Tuning a nanobody against a MerR family regulator

The starting design is a nanobody set against the helices and loops of a MerR family transcriptional regulator from Calditrichota, possibly a single domain of it.

Target: METERQNYFTITEAANRLAISKDLVDKFIKRGWIIPVEEGKRRKLTPYALRRLNQIVALYEQSCSFEKIENYLNH

Starting nanobody: QVQLVESGGGLVQPGGSLRLSCAASGFTVSNSGVAWFRQAPGKEREGVSWLRSSRGEPTYVDSVKDRFTISRHNANNTVYLQMNMLKPEDTAIYYCAAREPKDRKNFGPPRTYWGQGTQVTVSS

Here is the predicted structure of the unmutated complex.
């Protein structure tokens, strides 16, 4: 649950909030499905990117192929 | 209404074993992604193990690989973490987490639920 002000999330914070591994988040970033922002020397996710990550994880957990996930995200 | 309740923590000597249980109510674990996290004093909560809602191999953080085993027992709606060859650095509060299963009737974003935690202390 977010505070009154929106905050960006480190990769660790995003993984913790969604109860997934950091490696999985990194995989989705490498595939271009999640686009981080840079804040200084650290990569962070916007609230929009976190919501997108949540949707992608839900598909991944249903054993959707990466092809099906890619099609969802491009259409 | 949704609850995750951890149990099975305690004090154990180095090299010992514990089995943590996470009893779920208000949803079924058979359709949920489930995970164990832990938090040592003064440290960030870190992931330990993950099991997808679908059939797939469990994954583990490197520090617990080959020592910990996550499993799901659908008949009693419970997730387990078998912890063997315990080390002092495994001392932490262990949390169970579950991701709300997505289906055609769930129009909101999937939610993540957390238990209250159970303390594991590995000490001589």
């Amino acid at each position: 649950m977010e505070t009154e002000r929106q905050n960006y999330f480190t990769i660790t914070e995003a993984a913790n909030r969604l109860a997934i591994s950091k490696d999985l988040v990194d995989k989705f970033i490498k595939r271009g499905w999640i686009i981080p922002v840079e804040e200084g020397k650290r990569r962070k996710l916007t609230p929009y990117a976190l919501r997108r990550l949540n949707q992608i994880v839900a598909l991944y957990e249903q054993s959707c192929s990466f092809e099906k996930i890619e099609n969802y995200l491009n259409h | 209404q949704v609850q995750l309740v951890e149990s099975g923590g305690g004090l154990v000597q180095p090299g010992g074993s514990l089995r943590l249980s996470c009893a779920a109510s208000g949803f079924t674990v058979s359709n949920s992604g489930v995970a164990w996290f832990r938090q040592a004093p003064g440290k960030e909560r870190e992931g330990v193990s993950w099991l997808r809602s679908s059939r797939g191999e469990p994954t583990y953080v490197d520090s617990v690989k080959d020592r910990f085993t996550i499993s799901r027992h659908n008949a009693n709606n419970t997730v387990y973490l078998q912890m063997n060859m315990l080390k002092p650095e495994d001392t932490a509060i262990y949390y169970c987490a579950a991701r709300e299963p997505k289906d055609r009737k769930n129009f909101g974003p999937p939610r993540t639920y957390w238990g209250q935690g159970t303390q594991v202390t590995v000490s001589s």

All structures and binding effects here are computed, not measured. Numbering is sequential along each chain, not an antibody scheme, and residues are the nanobody's unless marked as the target's.

Framework residues F37, R45, W114 and CDR2's W50 meet the target around N16 to S21. R52 and S53 in CDR2 hydrogen-bond to the target backbone at Y60 and E61, while CDR3 lies along the target helix from N54 to Q62. Each variant is compared with the parent, the best design so far.

Problem: G33 (CDR1) hydrogen-bonds to target E61, A35 grazes target A19, R52 holds target Y60, and K102 (CDR3) touches target A58 and Q62. Is G33→L/A35→L/R52→K/K102→Q a predicted upgrade?

Solution: No, it is a large downgrade, with no reliable pose. The leucines may crowd the interface, but no mutation is isolated.

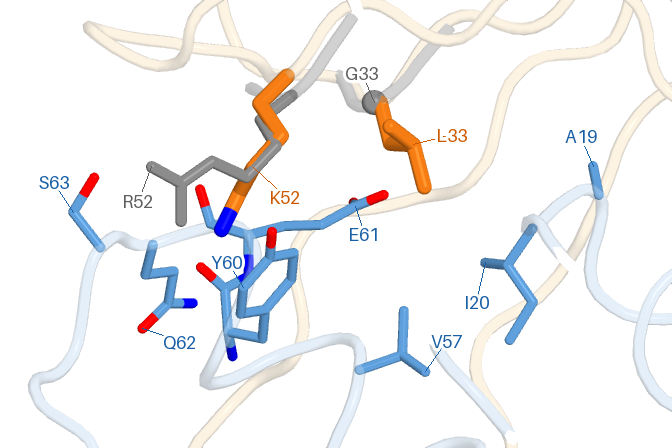
R52→K/G33→L laid onto the parent's pose near target Y60 and E61, with old side chains gray, new ones orange and target residues blue. Here and below, any dashes link polar atoms that lie close in one sampled model; the discussion ignores those that don't recur across predictions.

Problem: R99 (CDR3) hydrogen-bonds to target L18 and N54 and forms a salt bridge with target E61. What happens to predicted binding with R99→A?

Solution: It gets far weaker, and no dependable pose emerges. Alanine's methyl group presumably cannot replace a long, charged link between two target segments.

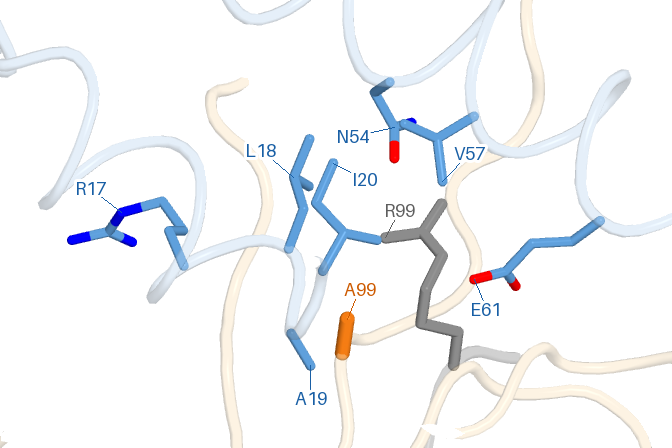
R99→A with target L18, N54 and E61.

Problem: G108 (CDR3) has no steady target contact. Does G108→F make the modelled binder less sticky?

Solution: No, it is about equally sticky, so the parent stays. The ring finds no lasting partner, and K102 leaves target A58.

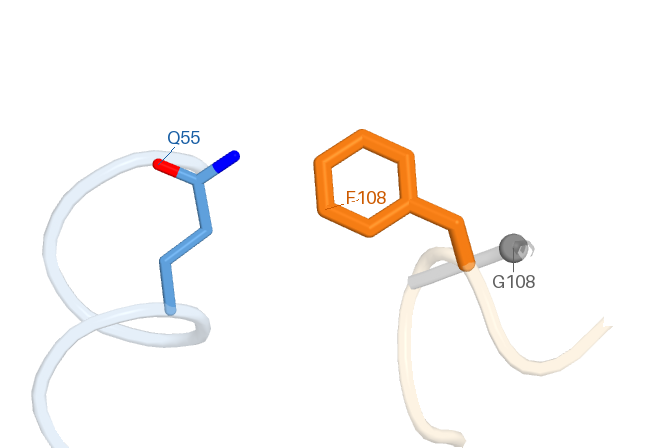
G108→F with target Q55.

Problem: G33's backbone bonds to target E61, while S54 (CDR2) has no lasting contact. Assess whether G33→A/S54→R damages predicted binding.

Solution: It doesn't; binding improves, and this becomes the parent. A33 rests against target E61 and R54 brushes it. S53 and R55 gain backbone bonds to target E61 and S63, respectively. A snugger CDR2 may outweigh some lost CDR3 contacts.

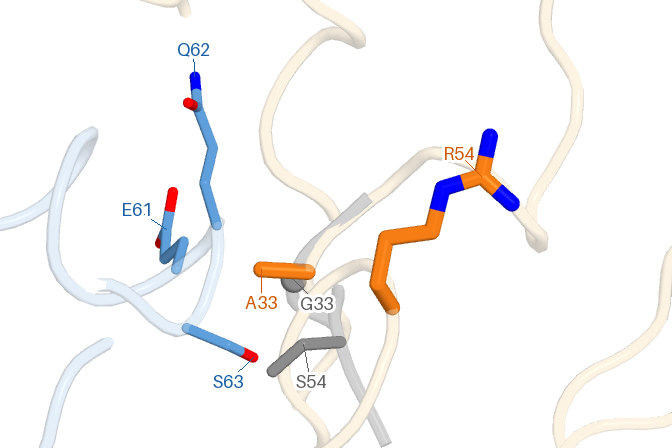
S54→R/G33→A with target E61, Q62 and S63.

Problem: W50 bonds to target A19's backbone, and S53 to target E61's. In CDR3, F107 is free and T112 skims target R17 to A19. Is W50→F/S53→T/F107→L/T112→S a predicted upgrade?

Solution: No, it is a downgrade. S112 gains a bond to target R17, but F50, lacking tryptophan's ring NH, loses the one to target A19. That loss may contribute.

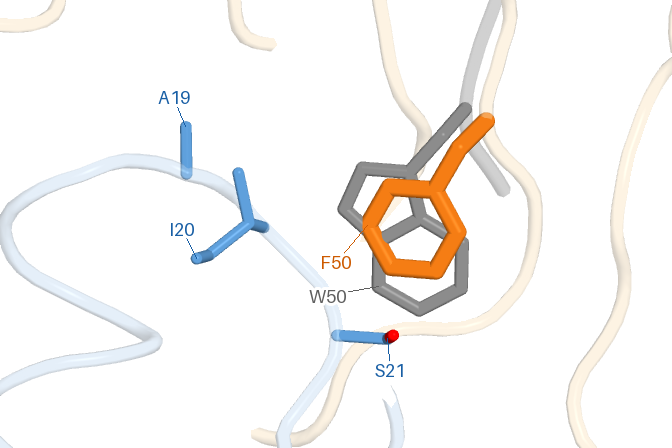
W50→F with target A19, I20 and S21.

Problem: In CDR3, N106 and F107 are free, P109 grazes target N54, and P110's backbone bonds to it. What happens to predicted binding with N106→D/F107→N/P109→D/P110→M?

Solution: It is roughly unchanged, and the parent stays. M110 reaches target A58 and keeps the bond, which evidently does not need proline.

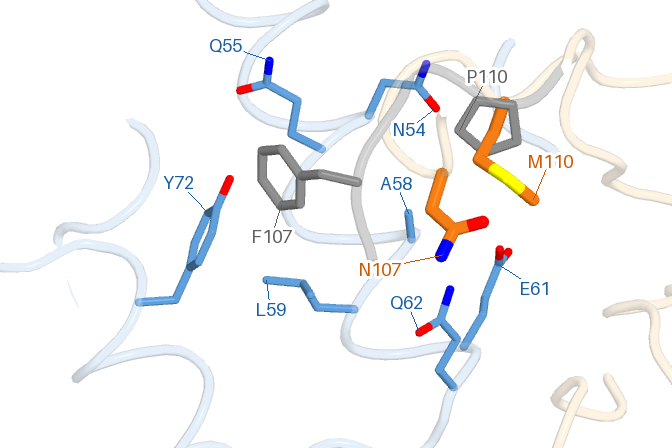
P110→M/F107→N with target N54, A58 and Q62.

Problem: G108 has no steady contact in this parent either. Does G108→F now make the modelled binder less sticky?

Solution: No, it is about as sticky, and is set aside. R45 gains a bond to target N16, but the ring again stays unengaged.

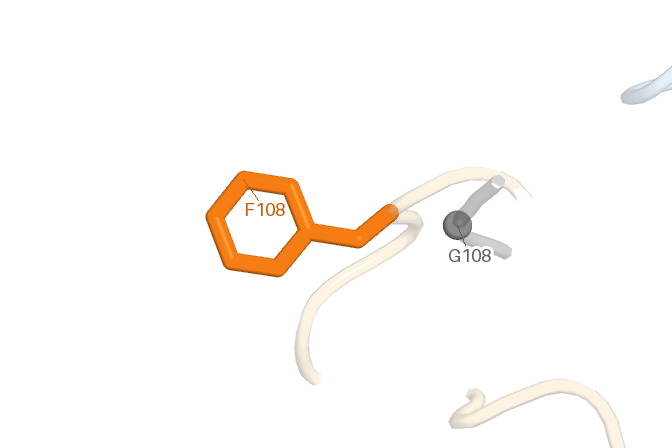
G108→F, with no target residue close enough to draw.

Problem: A33, R52, S53 and R99 all touch target E61. Assess whether A33→L/R52→Q/S53→G/R99→S damages predicted binding.

Solution: It does, severely, leaving no credible pose. Removing both arginines near this glutamate is a likely cause, and losing R99 alone was already costly.

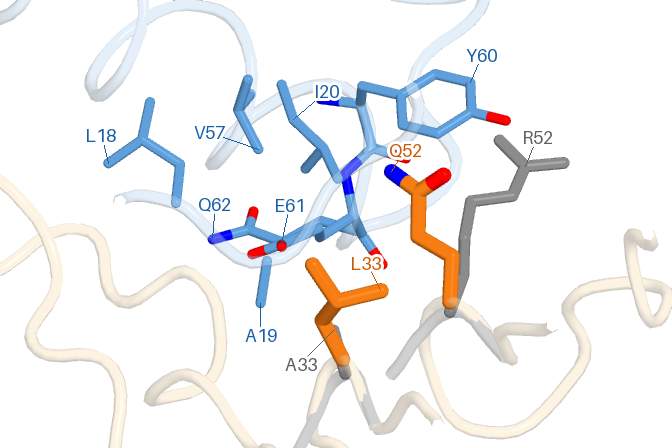
R52→Q/A33→L laid onto the parent's pose near target Y60 and E61.

Problem: F107 is free, and T112 skims target R17 to A19. Is F107→N/T112→V a predicted upgrade?

Solution: No, it is a downgrade. V112 meets target L18, but S53 loses a backbone bond to target E61, which may matter more.

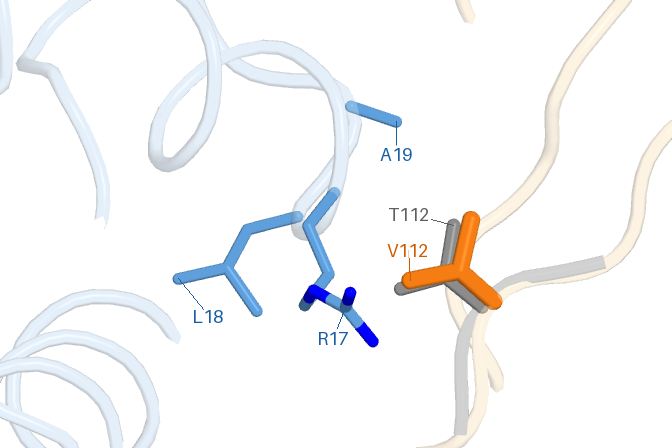
T112→V with target R17, L18 and A19.

Problem: T112 lies lightly against target L18 and its neighbors. What happens to predicted binding with T112→I alone?

Solution: It gets much weaker. I112 nestles against target L18, while R55 loses its bond to target S63. These contacts hardly explain so large a drop.

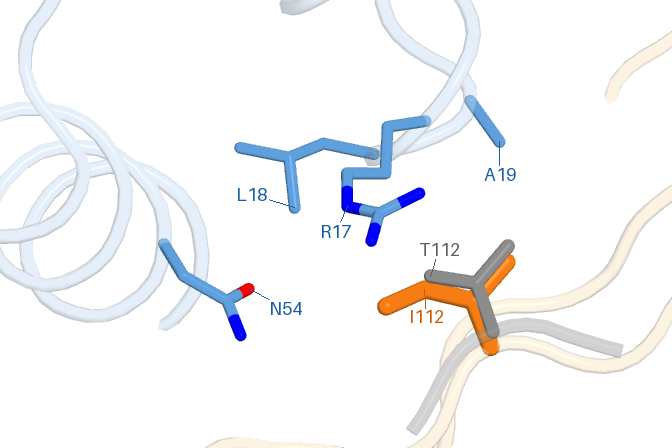
T112→I with target R17, L18 and A19.

Problem: G56 (CDR2) brushes target S63, and P109 brushes target N54. Does G56→N/P109→I make the modelled binder less sticky?

Solution: Yes, less sticky. Neither new residue holds the target, and S53 and P110 lose bonds to target E61 and N54, respectively, suggesting both loops shift.

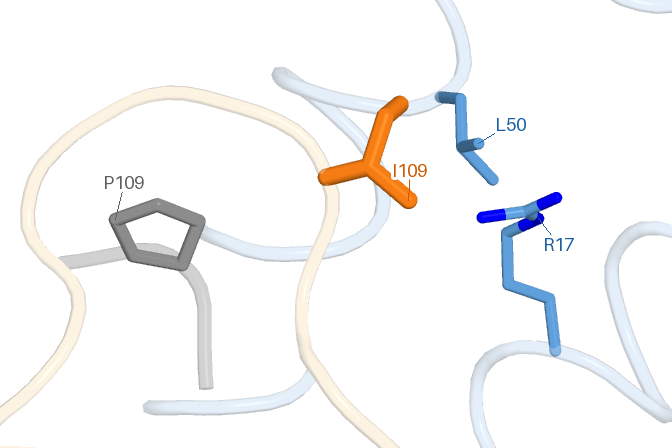
P109→I near target R17 and L50, with the parent laid onto the new pose.

Problem: P109 makes only glancing contact with target N54. Assess whether P109→D alone damages predicted binding.

Solution: It doesn't; binding improves, giving a new parent. D109 still only grazes target N54, but S53 bonds to target Q62 and T112 settles against target L18. The benefit seems indirect, perhaps through loop shape.

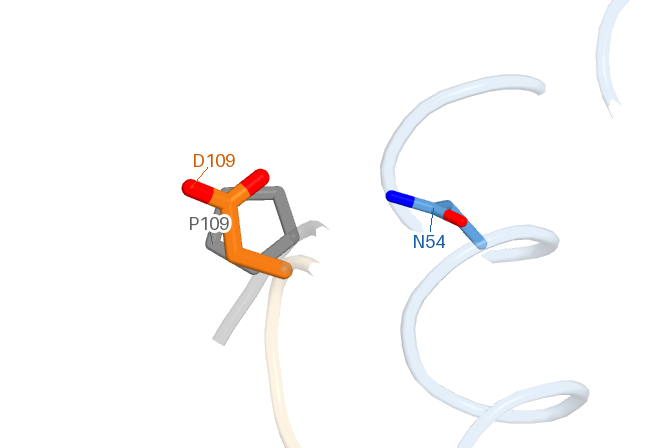
P109→D with target N54.

Problem: S53 and R54 grip target E61 to S63, P110 bonds to target N54, and T112 touches target L18. Is S53→H/R54→L/P110→D/T112→L a predicted upgrade?

Solution: No, it is a large downgrade. Several hydrogen bonds vanish, along with R99's salt bridge. L112's added contact with target A19 apparently cannot compensate.

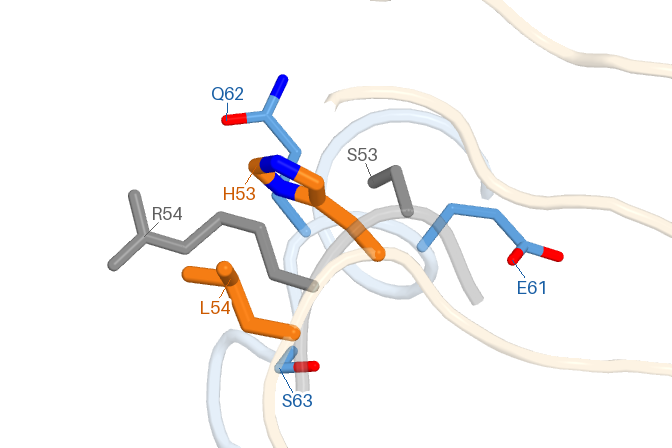
S53→H/R54→L with target E61, Q62 and S63.

Problem: R54 holds target E61 to S63, while F107, D109 and T112 touch target L59, N54 and L18, respectively. What happens to predicted binding with R54→H/F107→Y/D109→P/T112→I?

Solution: It gets much weaker. H54 lacks R54's backbone bonds, and Y107 leaves target L59. Undoing the helpful aspartate may add to the cost.

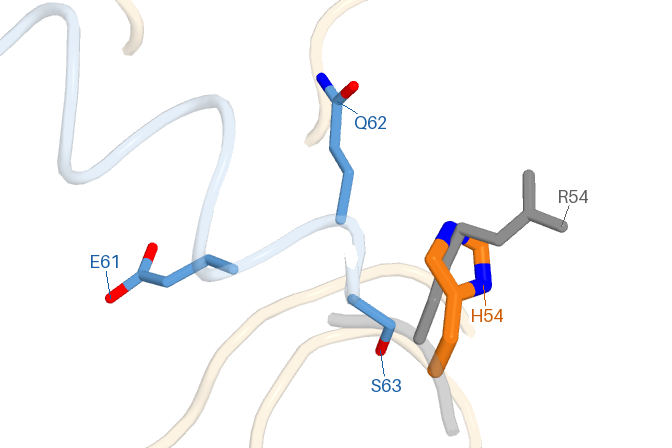
R54→H with target E61, Q62 and S63.

Problem: N106 is free, and T112 rests against target L18. Does N106→D/T112→I make the modelled binder less sticky?

Solution: Yes, far less sticky. Both sites keep their contact pattern, yet W50 and S53 lose bonds to target A19 and Q62, respectively, hinting at a shifted fit.

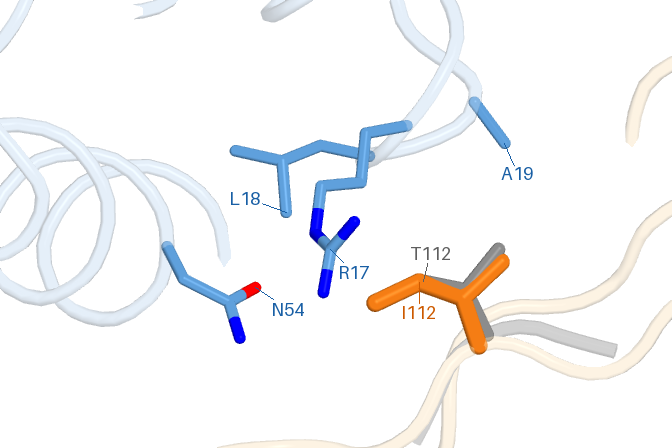
T112→I with target L18 and its neighbors.

Problem: F107 touches target L59, G108 is free, P110 meets target N54 and A58, and T112 meets target L18. Assess whether F107→N/G108→F/P110→A/T112→I damages predicted binding.

Solution: It doesn't; binding improves, and this becomes the parent. N107 hydrogen-bonds to target Q55, A110 keeps the backbone bond, and F108 now covers target A58, L59 and Q62. That largely nonpolar patch suits a ring, and the neighboring mutations may let it get there.

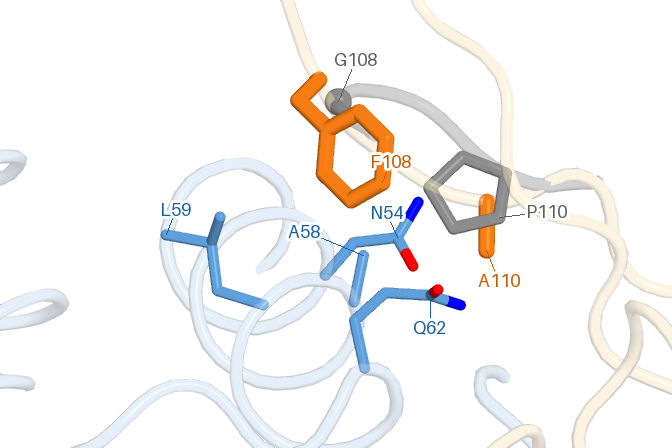
G108→F/P110→A with target N54, A58, L59 and Q62.

Problem: R99 now touches target L18 to I20, N54, V57 and E61. Is R99→K a predicted upgrade?

Solution: No, it is a large downgrade. Lysine keeps the salt bridge and the bond to target L18 but loses target N54 and most nonpolar contacts. Arginine's broad tip, which donates several hydrogen bonds, seems to matter beyond its charge.

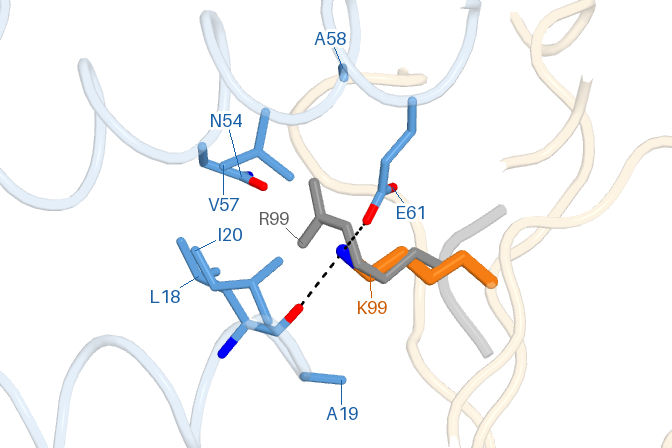
R99→K with target L18, N54 and E61.

Problem: W50 bonds to target A19 and lies against target I20 and S21. What happens to predicted binding with W50→M?

Solution: It gets far weaker. Methionine keeps the packing but, like phenylalanine, cannot donate the bond, a probable cause. F108 also slips off target A58 and Q62.

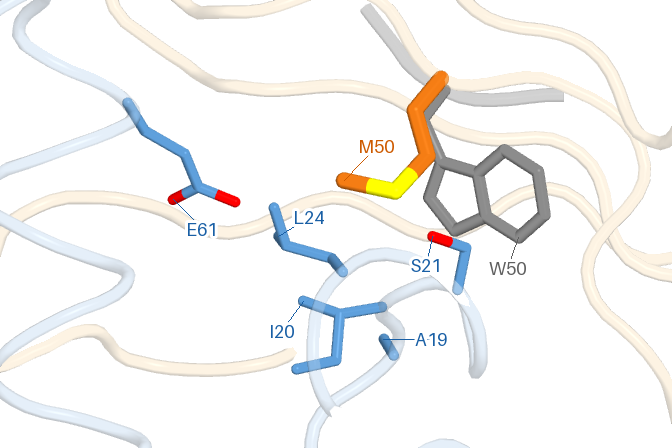
W50→M with target A19, I20 and S21.

Problem: I112 rests against target L18. Does I112→T make the modelled binder less sticky?

Solution: No, it is about equally sticky, so the parent stays. Threonine only skims target L18, suggesting that isoleucine contributes little to the parent's advantage.

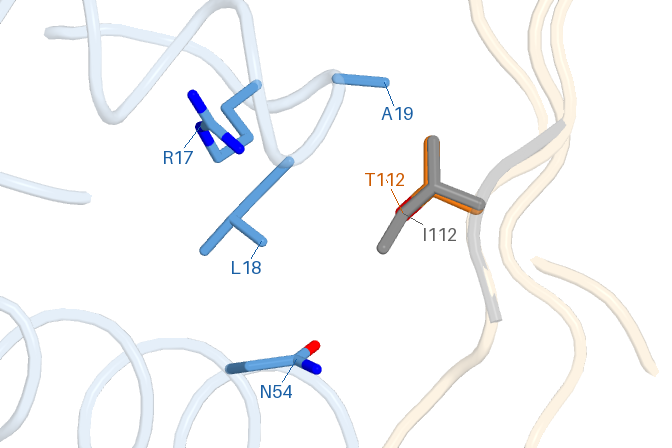
I112→T with target R17, L18 and A19.

The best design overall carries G33→A/S54→R/F107→N/G108→F/P109→D/P110→A/T112→I. It has a confidently modelled interface and is predicted to bind far better than the start.

Final nanobody: QVQLVESGGGLVQPGGSLRLSCAASGFTVSNSAVAWFRQAPGKEREGVSWLRSRRGEPTYVDSVKDRFTISRHNANNTVYLQMNMLKPEDTAIYYCAAREPKDRKNNFDARIYWGQGTQVTVSS

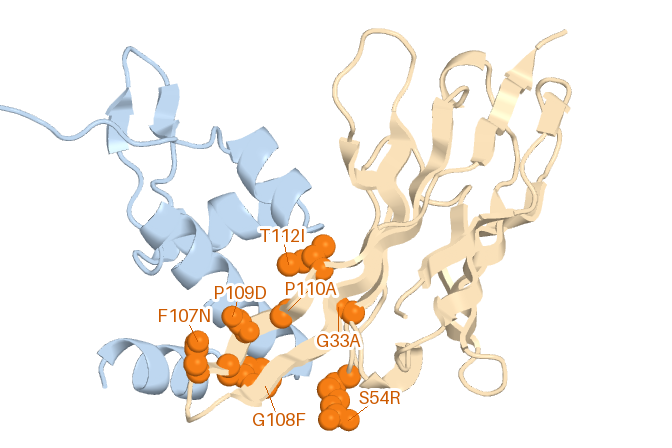
The final complex, with the target pale blue, the nanobody pale orange and changed side chains as orange spheres.

The predictions most clearly favor arginine at 99, spanning target L18, N54 and E61, and tryptophan at 50, donating a bond to target A19's backbone. They also favor a small alanine at 33 and the R52, S53, R54 run along target Y60 to Q62, though these were only changed in groups. In CDR3, aspartate is preferred to proline at 109, and an aromatic ring at 108 engages the target helix in company with polar N107 and small A110.

The predictions argue against replacing R99 or W50, even with similar residues, and against disturbing CDR2's hydrogen bonds. Extra hydrophobic bulk at 112 is best treated warily, since it accompanies losses in most variants and is merely neutral in the final design.